Student: Which surface of the target does this antibody Fv cover? The target is a bacterial protein containing an AraC-type arabinose-binding/dimerisation domain.
Target: MQTASIFQNVTFQDKKPKMDLLLETNGSKEYRLAFAEGQYLKEHTTAASIIVEIVEGNIDFGVNGSKISLTKGMLVTLEPNVPHDLFAITQSIVRLSIHKKD
Starting design: VH: EVKLVESGGGLVQPGGSLRLSCATSGFTISSFNMAWVRQPPGKALEWLAFIHAGEYVGTTDYSASVKGRFTISRDNSQSILYLQMNTLRAEDSATYYCARLRTTDSDKDYWGQGTLVTVSA VL: QVLMTQTPLSLPVSLGDQASISCRSSQSLENYYGNYLLEWYLQKPGQSPKLLIYKMSNRESGVPDRFSGSGSGTDFTLKISRVEAEDLGVYYCFQSLHKPRTFGGGTKLEIK

Tutor: It covers strands and adjoining loops that mix acidic residues (E37, E56, D60, D85), aromatic ones (F7, F12, Y40, F87) and polar T90 and Q91. Numbering is sequential along the target, heavy chain (HC) and light chain (LC). All structures and effects on binding here are computed, not measured.

Student: How does the mutant with HC G54S and LC Y33S stack up against the parent sequence, our starting design?

Tutor: It is predicted to fall behind. HC G54 only grazes target E56, whereas LC Y33 hydrogen-bonds to target D60 and rests against K67 and F87. Serine probably cannot cover that patch, but the mutant has no reliable placement, and either edit could be responsible.

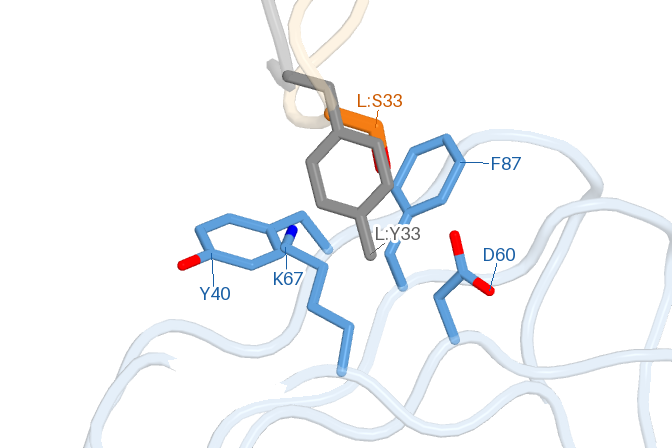
LC Y33S near target D60, K67 and F87, with the old side chain gray, the new one orange and the target blue. The close-ups each come from a single predicted structure, whose polar contacts are dashed; the text counts only contacts that most of the models share.

Student: If we make HC N33A, do we lose affinity?

Tutor: Yes, predicted affinity falls sharply. This CDR-H1 asparagine hydrogen-bonds to target E37, which alanine's methyl group cannot do. No dependable complex emerges, suggesting that the carboxylate needs a polar partner here.

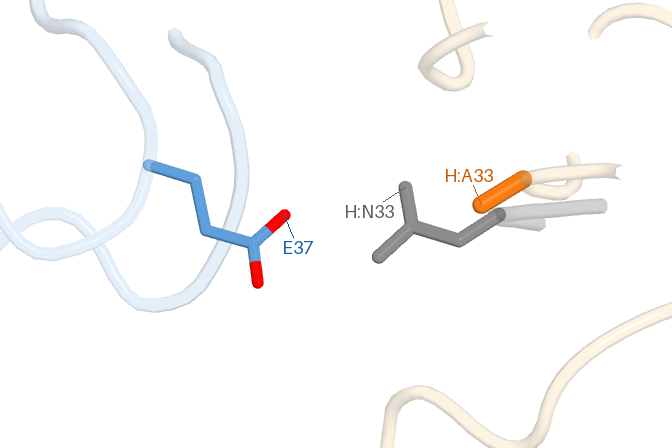
HC N33A beside target E37.

Student: Would swapping in HC Y56L and LC N31D be an upgrade?

Tutor: No, a large predicted downgrade. HC Y56 lies against target F7 and E56, while LC N31 brushes target F87. Leucine may fit less well than a flat ring, and aspartate brings negative charge toward an acidic surface. With the docking uncertain, I cannot separate these effects.

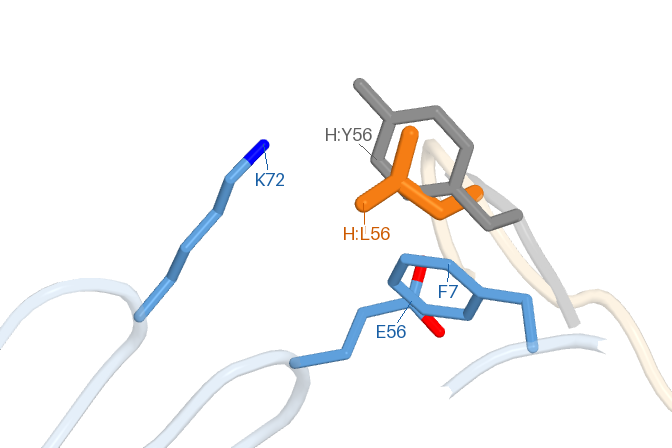
HC Y56L with target F7, E56 and K72.

Student: Is HC G54I with HC T59G better, worse or a tie?

Tutor: Much worse, by prediction. Glycine removes the hydroxyl through which HC T59 bonds to target Q91, and isoleucine may crowd CDR-H2 near target E56. Both explanations are tentative, since the mutant finds no convincing position.

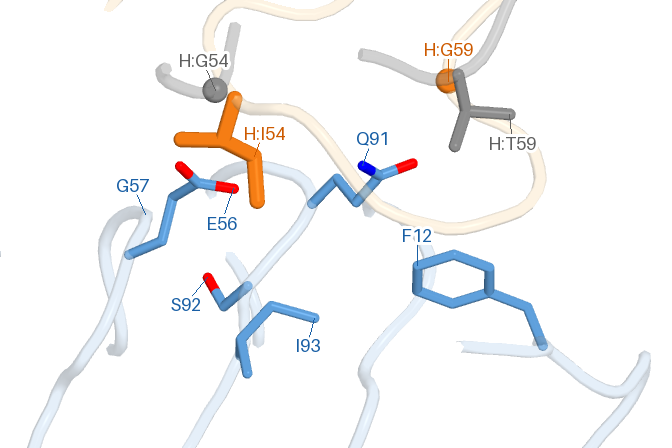
HC G54I and T59G laid onto the parent sequence's pose, near target F12, E56 and Q91.

Student: What does HC V57G do to binding?

Tutor: Modelled binding becomes far weaker, with no trustworthy arrangement. HC V57 nestles against target F12 and makes backbone hydrogen bonds with E56 and Q91. Glycine removes the hydrophobic side chain and may also loosen the backbone that holds those bonds.

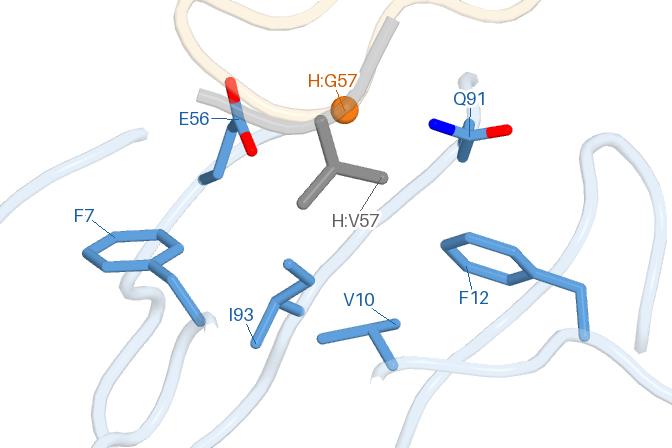
HC V57G among target F7, F12, E56 and Q91.

Student: How would binding shift with LC Y33N?

Tutor: It is expected to weaken. Asparagine can form hydrogen bonds, but is probably too short to replace tyrosine across target D60, K67 and F87. Its own contacts remain uncertain.

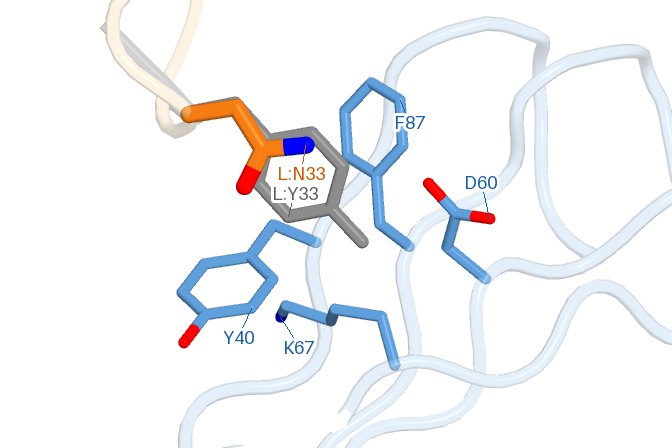
LC Y33N facing target D60, K67 and F87.

Student: How does HC G54D compare with the parent sequence?

Tutor: It lands far behind in the prediction, without a credible pose. Aspartate could be repelled by nearby target E56, or the loop may need a backbone shape that glycine adopts most easily.

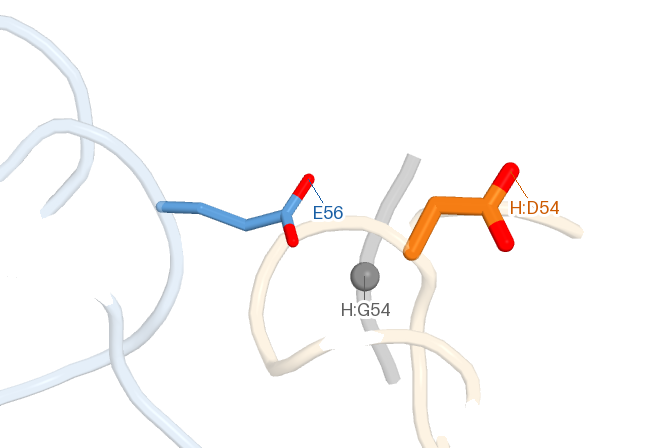
HC G54D laid onto the parent sequence's pose, beside target E56.

Student: Do HC Y56A and LC Y33S together cost affinity?

Tutor: Yes, computed affinity drops steeply. Both rings go, one from target F7 and the other from target K67 and F87. Lost packing is a plausible cause, though the unresolved complex cannot show which loss matters more.

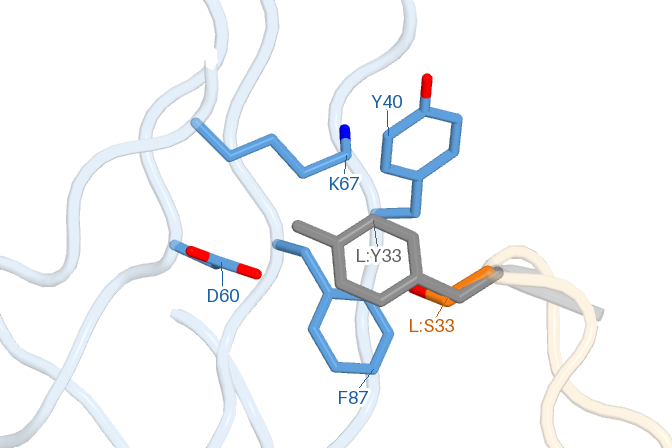
LC Y33S laid onto the parent sequence's pose, near target D60, K67 and F87.

Student: Suppose we swap in HC T59F. Is that an upgrade?

Tutor: No, it is modelled as a major downgrade. Phenylalanine cannot replace threonine's hydrogen bond to target Q91 and may be too bulky. No firm docking emerges to check that reading.

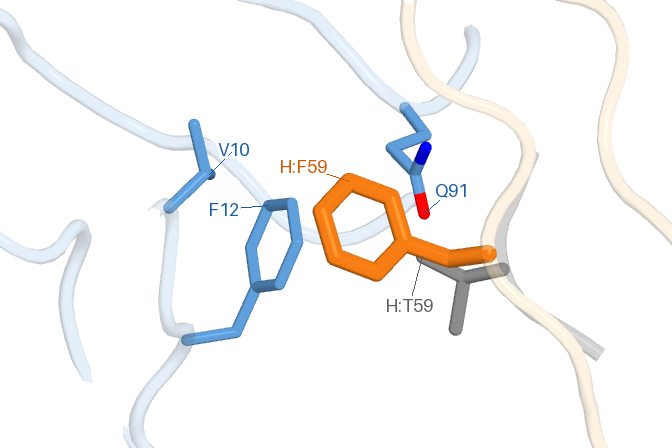
HC T59F near target V10, F12 and Q91.

Student: How would you tag HC Y56F with LC Y33R: better, worse or tie?

Tutor: Better, as predicted, so this mutant becomes the parent sequence. LC R33 keeps tyrosine's packing against target K67 and F87, forms salt bridges with D60 and D85, and hydrogen-bonds to the D60 backbone. That plausibly outweighs its closeness to positive K67. HC F56 retains the contact with target F7 and the backbone bond to E56, while HC H52 loses its hydrogen bond to target E37. Arginine is an appealing explanation, but the edits come together.

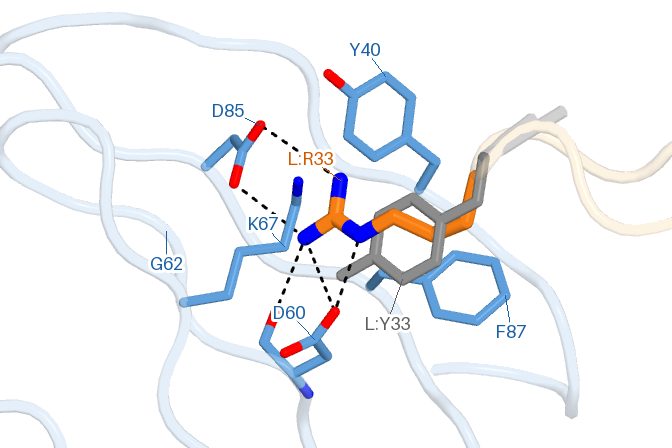
LC Y33R with target D60, K67, D85 and F87.

Student: What consequence does HC A53L have?

Tutor: Predicted binding becomes stronger, and the edit is carried forward. Alanine scarcely reaches target Q91, whereas leucine settles against target T90. The longer side chain probably fills unused space beside threonine's methyl group.

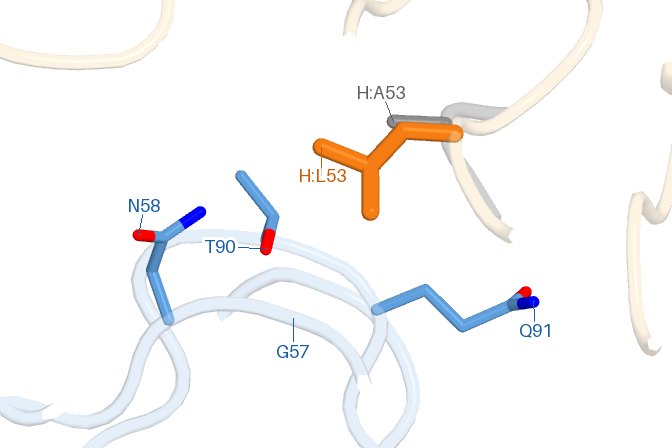
HC A53L near target T90 and Q91.

Student: Would binding shift if the binder took on HC S31D?

Tutor: It is expected to stay about level. Serine has no lasting target contact, and aspartate gains a salt bridge with target K72. However, HC N33 loses its bond to target E37, perhaps cancelling the gain. The parent sequence stays.

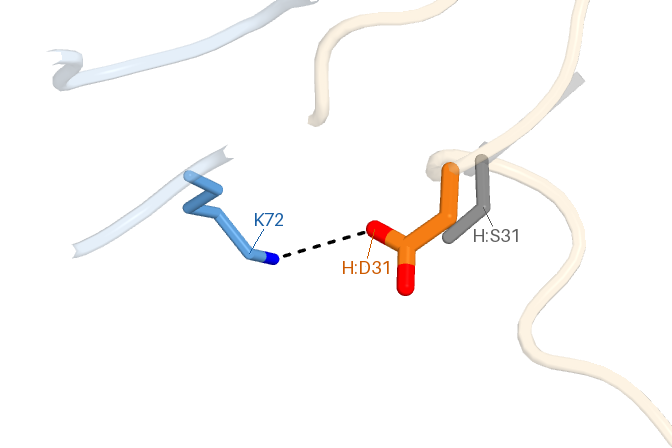
HC S31D beside target K72.

Student: Where does HC G54S with HC T59Q stand against the parent sequence?

Tutor: Far behind it, computationally, with no assured placement. Glutamine is polar, but may be too long to reproduce threonine's bond to target Q91. Serine may also disturb the loop near target E56, so neither edit takes the blame alone.

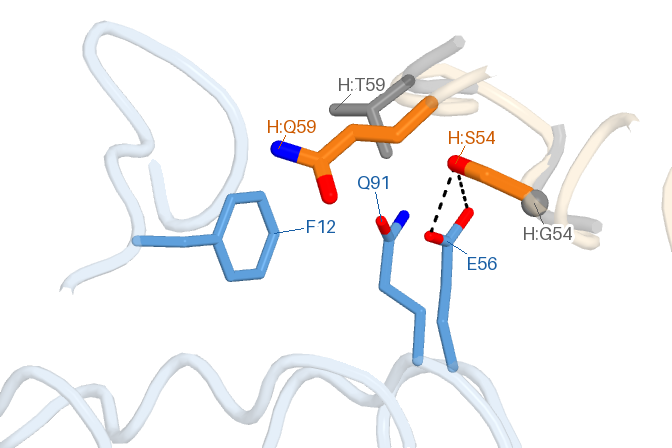
HC T59Q and G54S with target F12, E56 and Q91.

Student: If we make HC F56Y and LC Y32P, do we lose affinity?

Tutor: No, predicted affinity is roughly kept. Either ring at HC 56 meets target F7, and proline at LC 32 touches target Y40 and F87 as tyrosine does. Nonpolar contact there seems not to require an aromatic ring. Neither edit is adopted.

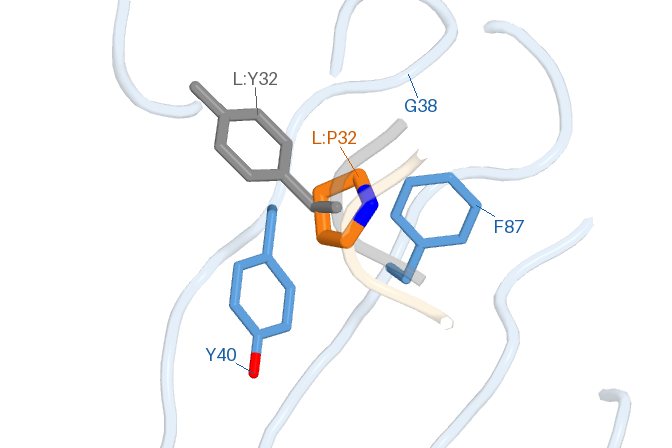
LC Y32P near target G38, Y40 and F87.

Student: Would HC F50I with HC F56Y be an upgrade?

Tutor: Yes, a predicted upgrade, giving a new parent sequence. HC F50 skims target E37, isoleucine makes no persistent contact, and HC 56 still leans on target F7. Elsewhere, HC L53 and T59 gain backbone hydrogen bonds with target Q91, although HC E55 comes close to like-charged target E56. CDR-H2 may be seated better, but the edited residues' own contacts do not explain the gain, and neither edit is isolated.

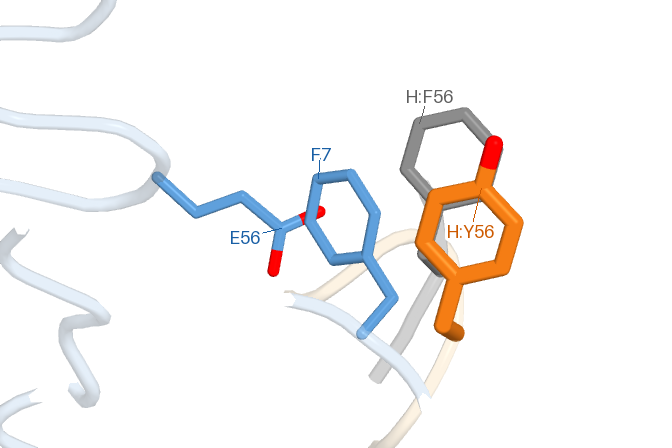
HC F56Y beside target F7 and E56.

Student: Is HC T103I better, worse or a tie?

Tutor: A computed tie, so it is left out. In CDR-H3, threonine lightly touches target I89 and T90, while isoleucine sits more firmly on T90. HC Y56 gains a backbone bond with target E56, HC T59 packs against target Q91, and the close approach of HC E55 to target E56 eases. But HC L53 and T59 lose their backbone bonds with Q91, so the changes may balance.

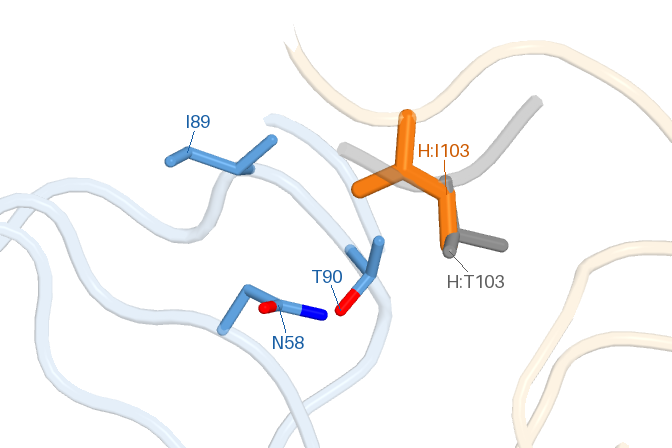
HC T103I near target N58, I89 and T90.

Student: What effect does LC Y32I have?

Tutor: Modelled binding is essentially unchanged, and the parent sequence stands. Isoleucine keeps tyrosine's contacts with target Y40 and F87, again suggesting a tolerant position. LC N31 loses packing against target F87, and LC R33 against target D60, at no evident net cost.

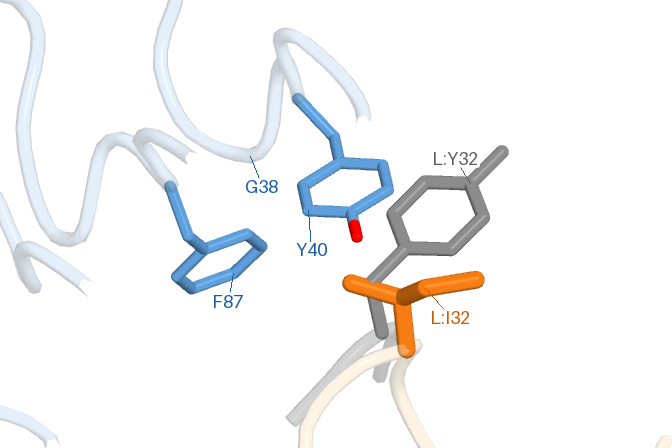
LC Y32I with target G38, Y40 and F87.

Student: Which design is best overall?

Tutor: The one carrying HC F50I, HC A53L and LC Y33R, with HC 56 back to tyrosine. It is predicted to bind far better than the start, with a confidently modelled interface.
Final design: VH: EVKLVESGGGLVQPGGSLRLSCATSGFTISSFNMAWVRQPPGKALEWLAIIHLGEYVGTTDYSASVKGRFTISRDNSQSILYLQMNTLRAEDSATYYCARLRTTDSDKDYWGQGTLVTVSA VL: QVLMTQTPLSLPVSLGDQASISCRSSQSLENYRGNYLLEWYLQKPGQSPKLLIYKMSNRESGVPDRFSGSGSGTDFTLKISRVEAEDLGVYYCFQSLHKPRTFGGGTKLEIK

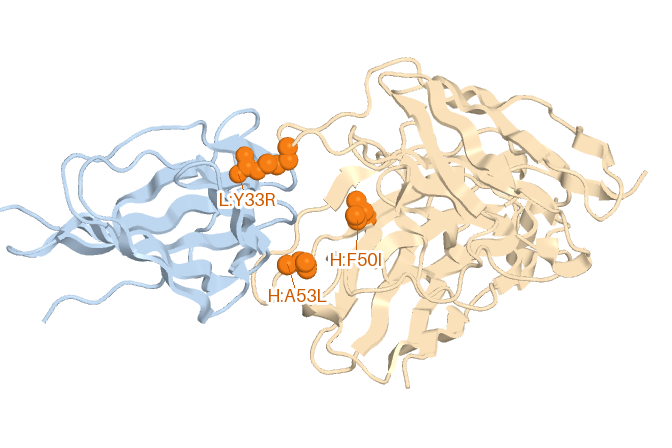
The final complex, with the target pale blue, the binder pale orange and side chains differing from the start as orange spheres.

Student: So what does this target want from a binder?

Tutor: The predictions favor a closely fitted CDR-H2: glycine at HC 54, leucine at HC 53 against target T90, an aromatic ring at HC 56 against target F7, valine at HC 57 against target F12, and threonine at HC 59 bonding to target Q91. A smaller residue at HC 50 accompanies a gain, though only in combination.

They also favor hydrogen-bond donors and positive charges facing the target's acids: HC N33 and LC R101 for E37, and a long side chain, apparently best as arginine, at LC 33 for D60 and D85. LC 32 accepts varied hydrophobic shapes against target Y40 and F87.

They argue against short side chains at LC 33, stripping HC 33 or 57, bulk at HC 59, and replacing HC G54. Extra contacts at HC 31 or 103 bring no predicted benefit when existing hydrogen bonds are lost along the way.